The target, a MerR family DNA-binding transcriptional regulator from Actinomycetes: MTAEISHDRLNDEDYPAYTMGRAAEMLDTTPTFLRALGEAKLITPLRSEGGHRRYSRYQLRIAARARELVDQGTPVDAACRIIILEDQLDEAQRINEELRTAPSGPHRKTDV

The starting design, a 75-residue minibinder: SMSMREFRRMLRREFGGRPRAIKRWAKEQGFRYVQYYEDEDLEAAYEAYLAGNEEDADYYMDFLADLYEAYLAQQ

In silico complex, binder last:
């Protein structure tokens, strides 16, 4: 079922659908925590014309990951840094895999 | 239903715009995510709002936006 992904704004995980209080409720956390993630540059929510913040579903997933680390005893700034570094490592690994799977010569059925 | 500006005007008329009074009223109305806003931070942001400091007033503005969404959900 792919229809929800292609055209529905509610299925667009980058669409900034959620106010700060609603985001905090969904994560069982506080607006203060979400503000800290912004100050650490982990999440940069869209600001509406009225000046309030709006979060996307993608940003909520990132915040949930940060919440998990903090719940395990990681200071919030360190949790943000860990997640940023994890994203950078994942991207580097993806690039390396693409380079390693470049087209090669014909497959040899009799080799090991 | 009221617009956001009419809603904010009502809060100013009924509660002077004061965060503690508004939060108490919002709890009585069943606005569930209002309890996540801390009184001391709201008061500081409200003072910034009165002073015209838009950046430091953000927390108060977020609070008002959540109240309005809760109000609309109950219409």
């Amino acid at each position: 079922m792919t229809a929800e992904i292609s055209h529905d704004r509610l299925n667009d995980e980058d669409y900034p659908a959620y106010t700060m209080g609603r985001a905090a409720e969904m994560l069982d956390t506080t607006p203060t925590f979400l503000r800290a993630l912004g100050e650490a540059k982990l999440i940069t929510p869209l600001r509406s014309e009225g000046g309030h913040r709006r979060y996307s579903r993608y940003q909520l997933r990132i915040a949930a990951r940060a919440r998990e680390l903090v719940d395990q005893g990681t200071p919030v700034d360190a949790a943000c840094r860990i997640i940023i570094l994890e994203d950078q490592l994942d991207e580097a690994q993806r690039i390396n895999e693409e380079l390693r799977t470049a087209p090669s010569g014909p497959h040899r059925k009799t080799d090991v | 239903s009221m617009s956001m500006r009419e809603f904010r005007r009502m809060l100013r008329r009924e509660f002077g715009g004061r965060p503690r009074a508004i939060k108490r009223w919002a709890k009585e109305q069943g606005f569930r995510y209002v309890q996540y806003y801390e009184d001391e931070d709201l008061e500081a942001a409200y003072e910034a709002y009165l002073a015209g400091n838009e950046e430091d007033a953000d927390y108060y503005m977020d609070f008002l936006a959540d109240l309005y969404e809760a109000y609309l959900a109950q219409q």

The site on the target combined a helical patch, including M20, G21, R22, E25, P31 and R35, with strands carrying R47, H52, R53 and R54. The binder covered it with its third, fourth and fifth helices and the adjoining loops.

All structures and binding outcomes here were computed, and none was measured. Each variant was compared with its parent, the best design up to that point, and every edit was made on the binder.

The first variant was E69->S, in the fifth helix, where the glutamate lay against target T19 and formed a salt bridge with target R54. This edit was expected to weaken the complex. The model could not place the variant reliably, perhaps because a short, neutral serine could not replace the charge pairing.

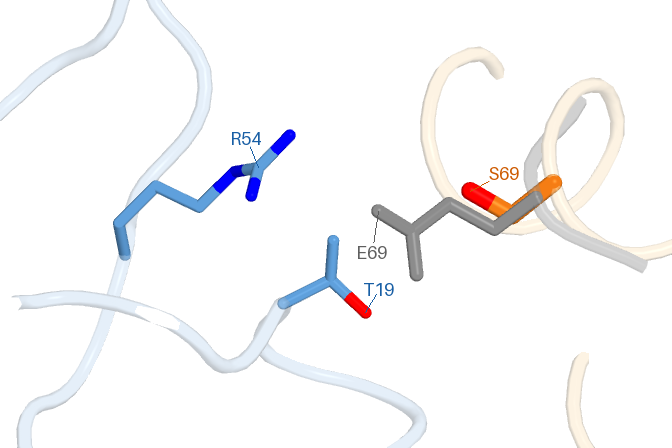
E69->S beside target T19 and R54, with the old side chain in gray, the new one in orange and target residues in blue. In every panel, a dashed line is a polar contact in that particular model; the description keeps to bonds found in a majority of the models.

Y33->S/Y36->Q/Y59->E/D62->T spanned the third and fifth helices. On the target, the tyrosine at 33 touched G21, R22 and E25, the one at 36 touched E25 and P31, and the one at 59 touched P31 and R35. Binder D62 met target M20 and H52 and held R53 by both backbone and charge. With these edits applied, predicted binding went down. No trustworthy arrangement emerged, and the cause could have been lost aromatic surface, the lost aspartate or both.

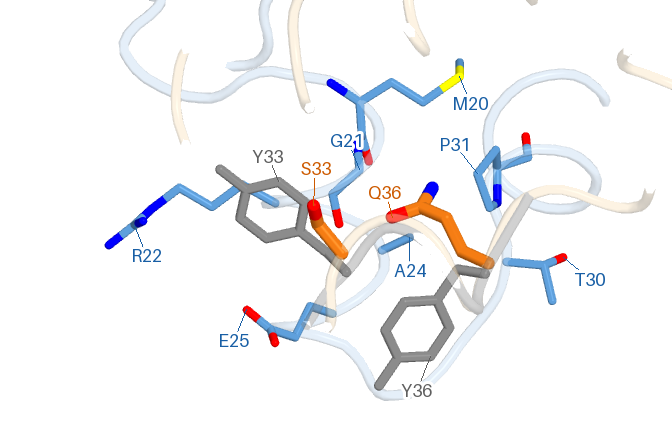
Y36->Q and Y33->S laid onto the parent's pose, near target G21, R22, E25 and P31.

E38->R/D58->N changed two loop residues: E38 grazed target T32, and D58 formed a salt bridge with target R47. Modelled affinity decreased, and the binder's position became uncertain. Removing two negative charges and adding a positive one may have suited this arginine-rich site poorly.

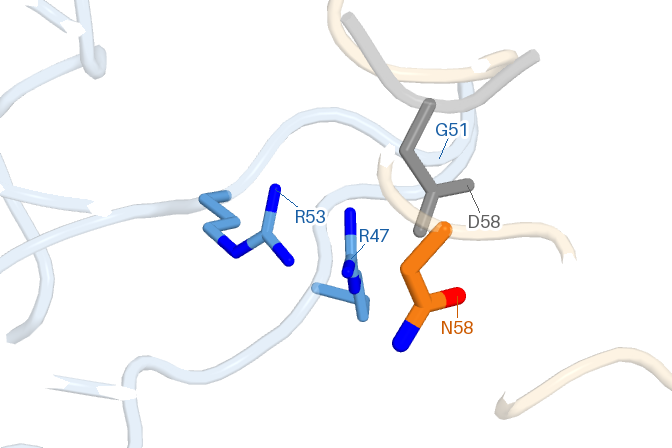
D58->N near target R47, G51 and R53.

In R32->K/A57->D, the third-helix arginine had paired with target E25, while the loop alanine had no lasting contact. Predicted binding strength was higher than for the parent, and both edits were carried forward. Binder K32 let go of the target, but D57 formed a salt bridge with target R35, and binder Y59 gained contact with target M20. The new charge pair was the likelier source of the gain, though neither edit was tried alone.

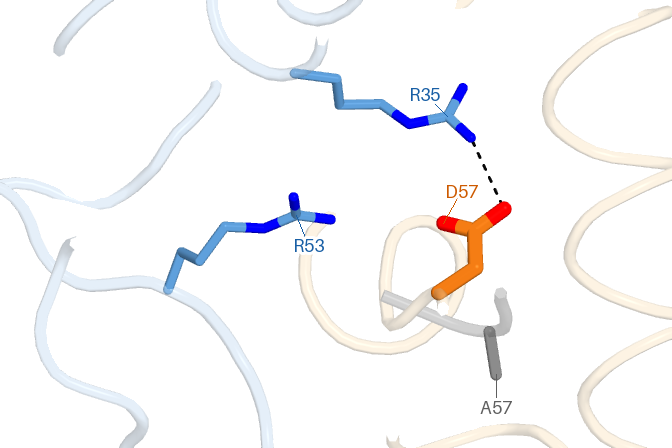
A57->D near target R35 and R53, with the old binder laid onto the new pose.

Y36->T/A65->D replaced the tyrosine resting on target E25 and P31 and a fifth-helix alanine sitting against target H52. Swapping these in left a much weaker binder in the prediction, with no dependable placement. Threonine probably could not cover what the ring had, and aspartate may have fitted poorly where a methyl group had sufficed.

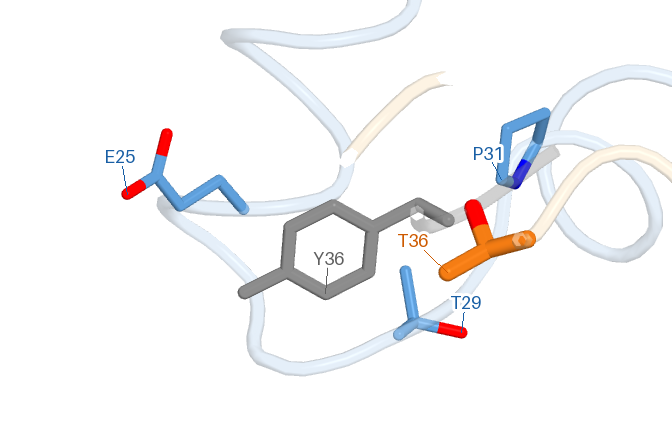
Y36->T near target E25, T29 and P31.

E69->S came up again on the current parent, where the glutamate still paired with target R54. It was expected to weaken the complex greatly, and again the model settled on no clear arrangement. Two losses from the same isolated edit suggested that this salt bridge helped anchor the fifth helix.

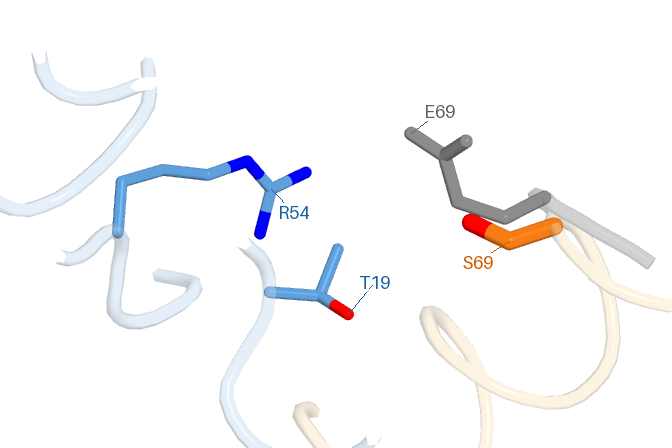
E69->S with target T19 and R54.

Y33->F/A65->E removed the hydroxyl from the ring lying over target G21, R22 and E25, and lengthened the side chain facing target H52. With this pair applied, computed binding fell sharply. The complex was too uncertain to read contacts from, so the cost could not be divided between the missing hydroxyl and the larger, charged residue.

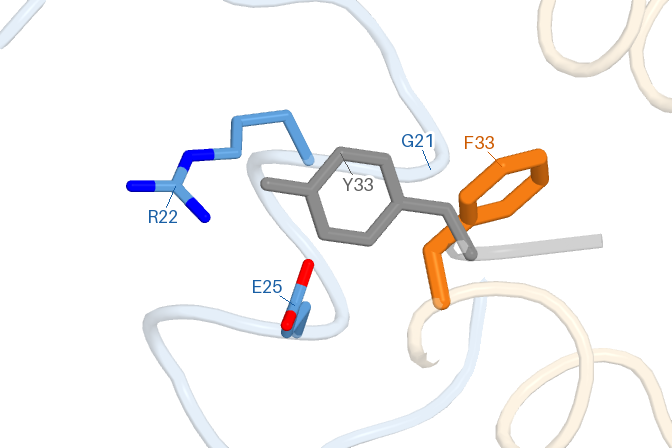
Y33->F near target G21, R22 and E25.

Y33->A, on its own, removed that same ring from target G21, R22 and E25. Predicted affinity increased, and the variant became the parent. Alanine kept only the contact with target G21, but other binder residues gained: Y36 reached target A24, Y37 reached target G21, and D66 formed a hydrogen bond to the backbone of target R22. The tyrosine, for all its contacts, may have been holding its neighbours away from the target helix.

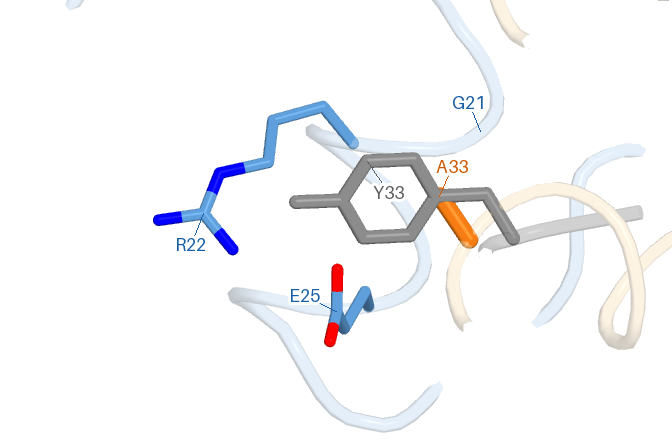
Y33->A near target G21, R22 and E25.

Next came E14->Q/D41->E/D58->Y/M61->E. Binder E14, in the first helix, had no stable contact, and D41, in the fourth, hydrogen-bonded to target T32. Binder D58 paired with target R47 and touched G51, while fifth-helix M61 brushed target G50 and H52. Modelled binding strength was higher than for the parent, and all four edits were kept.

Binder E41 now formed a salt bridge with target R35, and Y58 lay against target G51 without the old charge pair. Binder Q14 and E61 engaged the target no more than their predecessors had. The longer reach at 41, a flat ring against glycine or both may have helped, but no edit was isolated.

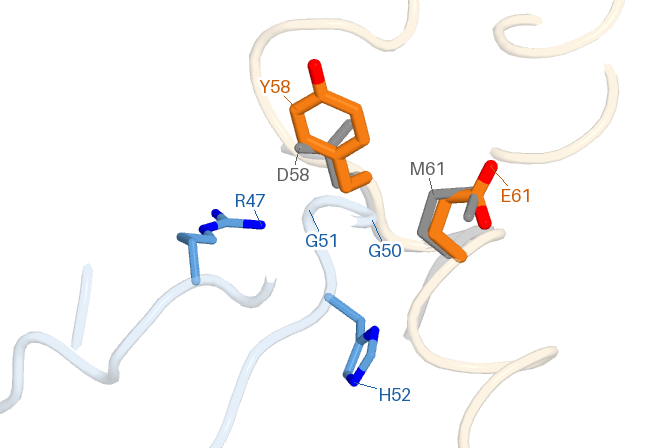
D58->Y and M61->E near target R47, G50, G51 and H52.

A33->F/Y36->D altered the third helix, where the alanine now touched target G21 and R22 and the tyrosine touched target A24 and E25. The swap left a far weaker predicted binder that could not be positioned with any certainty. Bulk at 33 may have brought crowding back, and an aspartate at 36 could have been repelled by target E25.

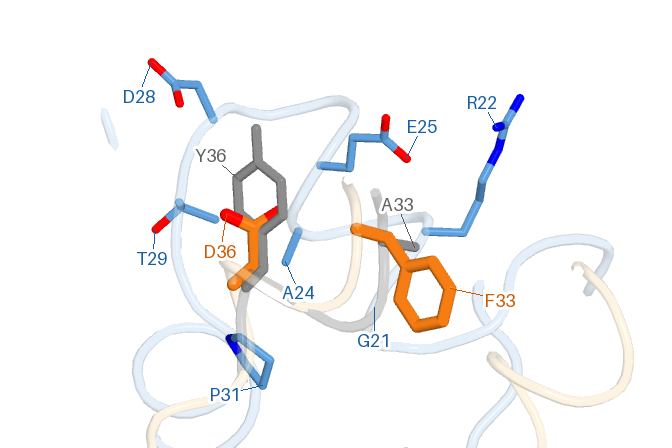
Y36->D and A33->F laid onto the parent's pose, near target G21, R22, A24 and E25.

In D57->Q/Y59->W, the aspartate had been forming salt bridges with target R35 and R53 and backbone hydrogen bonds to target R47 and R53. The tyrosine had rested on target M20, P31 and R35. These edits were expected to weaken the complex. Binder Q57 made no lasting contact, W59 kept target P31 and R35 but lost M20, and binder E41 lost its salt bridge to target R35. A neutral amide probably undid the local charge network, and the larger ring may also have fitted less well.

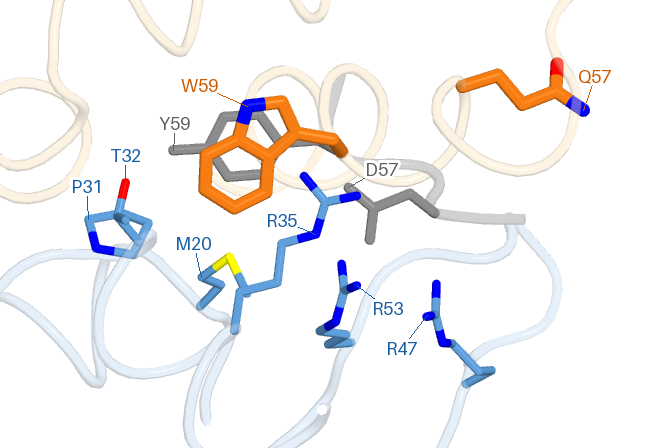
Y59->W and D57->Q near target M20, P31, R35, R47 and R53.

D62->H changed a fifth-helix residue nestled among target M20, H52 and R53, with a salt bridge to R53 and a hydrogen bond to its backbone. With this edit applied, predicted binding dropped steeply, and no reliable complex emerged. A compact carboxylate can accept a backbone hydrogen bond and pair with arginine at once, which a bulkier, mostly neutral histidine probably could not do.

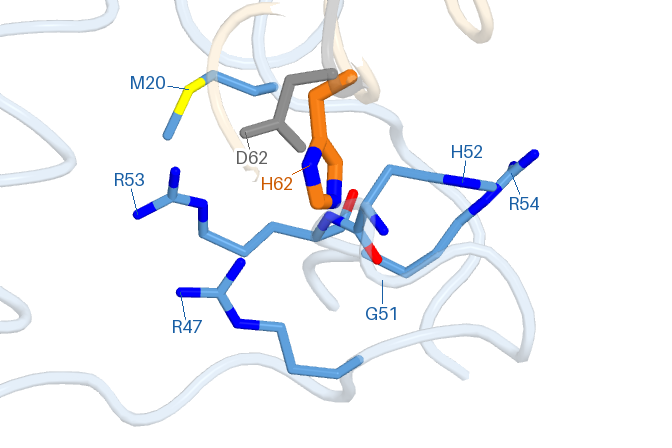
D62->H laid onto the parent's pose, near target M20, H52 and R53.

R8->K exchanged a first-helix residue that had no persistent contact with the target. Computed affinity stayed about where it was, and the parent was retained. Lysine also stayed clear of the target, so a charge-preserving edit here presumably had little to disturb.

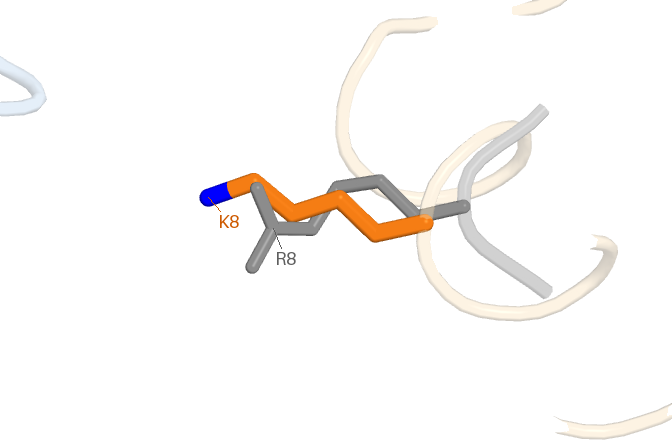
R8->K, with no target residue close enough to be drawn.

Q14->R/Y58->D/E61->M/A65->E restored two starting residues and changed two others. Binder Q14 had been out of contact, Y58 lay on target G51, E61 skimmed target G50 and H52, and A65 sat against target H52. Predicted binding strength was far lower than for the parent.

Yet new contacts appeared. Binder D58 paired with target R47 and R53, and M61 touched target H52 and made a backbone hydrogen bond to it. Binder E65 kept target H52 and paired with R54, binder Y36 reached target D28, and binder R14 remained free. Meanwhile, binder D57 lost its salt bridges to target R35 and R53 and its backbone bond to R47. The adjacent aspartates may have competed for arginines, and the new contacts apparently did not repay what was lost.

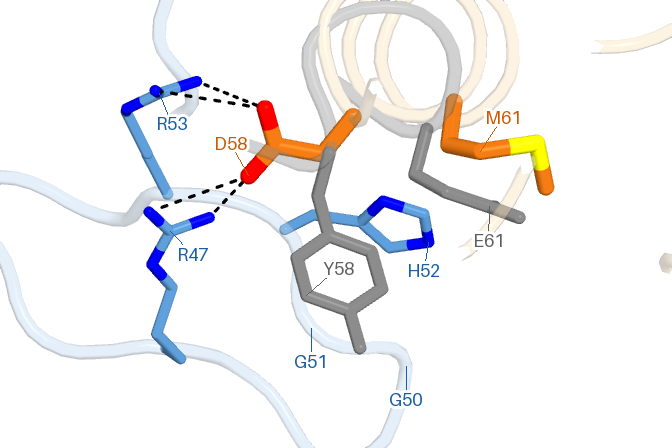
Y58->D and E61->M near target R47, G51, H52 and R53.

A65->S/E69->G replaced the alanine against target H52 and the glutamate paired with target R54. Swapping these in left a much weaker binder in the model. Serine kept target H52 and hydrogen-bonded to R54, while glycine made no stable contact. Binder Y37 gained target M20, but D62 lost target H52 and D66 lost its bond to the backbone of target R22. The serine's hydrogen bond was probably a poor substitute for the salt bridge, and glycine may also have loosened the helix.

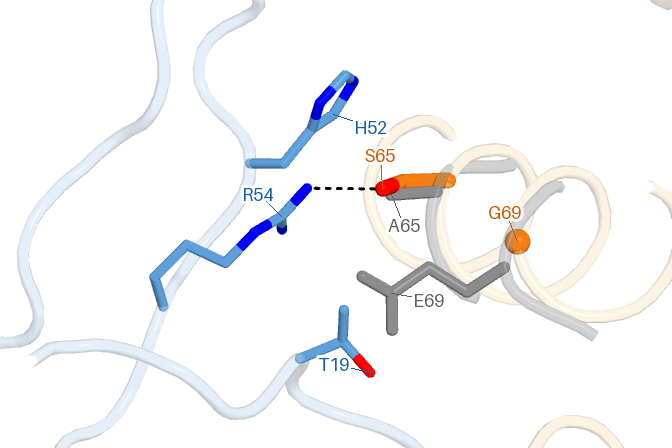
A65->S and E69->G near target T19, H52 and R54.

Y36->R/D57->W/D62->W/D66->R exchanged the tyrosine on target A24 and E25 and three aspartates. Binder D57 had held target R35, R47 and R53, D62 had engaged target M20, H52 and R53, and D66 had hydrogen-bonded to target T19 and the backbone of G21 and R22. The set was expected to weaken the complex severely. The model found no convincing fit, plausibly because bulky and positive side chains now faced groups that had been paired with acids.

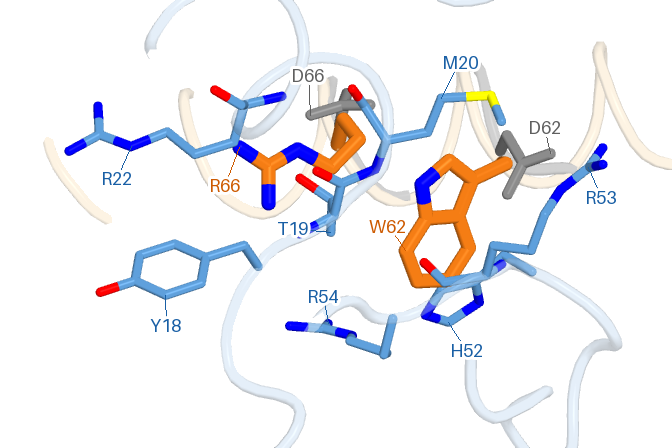
D62->W and D66->R laid onto the parent's pose, near target T19, M20, R22, H52 and R53.

D57->T/A65->M changed the aspartate among target R35, R47 and R53 and the alanine beside target H52. Predicted affinity decreased greatly, and the binder's placement was unresolved. Threonine could not supply the aspartate's charge and methionine may have been too large, though their effects could not be separated.

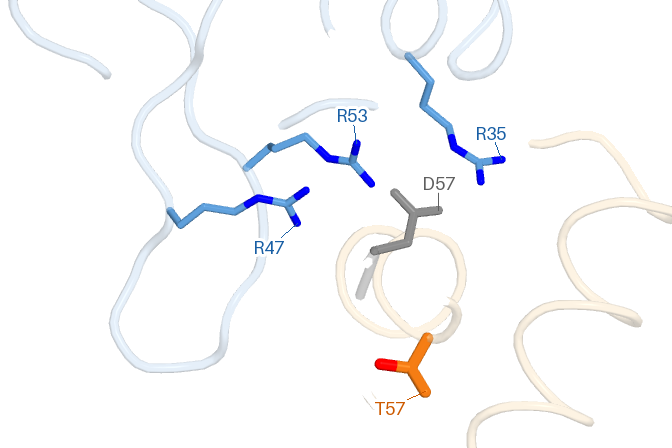
D57->T laid onto the parent's pose, near target R35, R47 and R53.

The best design overall carried E14->Q/R32->K/Y33->A/D41->E/A57->D/D58->Y/M61->E. It was predicted to bind far better than the starting design, and its interface was modelled with confidence.

Its sequence: SMSMREFRRMLRRQFGGRPRAIKRWAKEQGFKAVQYYEDEELEAAYEAYLAGNEEDDYYYEDFLADLYEAYLAQQ

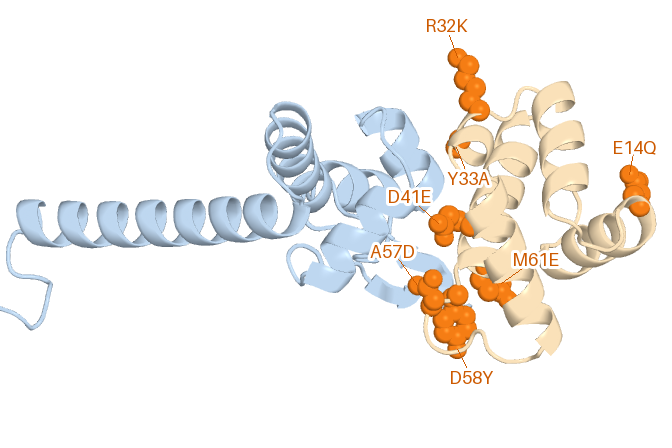
The whole final complex, with the target in pale blue, the binder in pale orange and side chains that differ from the start as orange spheres.

For this target, the predictions favored a binder with well-placed acidic side chains facing the arginines. The clearest cases, each tested by a single edit, were binder D62 at target R53 and binder E69 at target R54. Binder D57, bridging target R35 and R53, had consistent support, although it was only ever edited alongside other residues. Binder E41 at target R35 and D66 at the backbone of target G21 and R22 completed the polar network, with less direct evidence.

Around those charges, the predictions favored a small alanine at binder position 33, facing target G21. They also leaned toward tyrosines at 36 and 59 over the helical patch, tyrosine at 58 against target G51 and alanine at 65 against target H52, all on the evidence of combined edits. They argued against removing the acids at 57, 62 and 69, restoring a ring at 33, giving up the ring at 36 or enlarging 65. Extra contacts did not ensure better predicted binding when existing ones were lost along the way.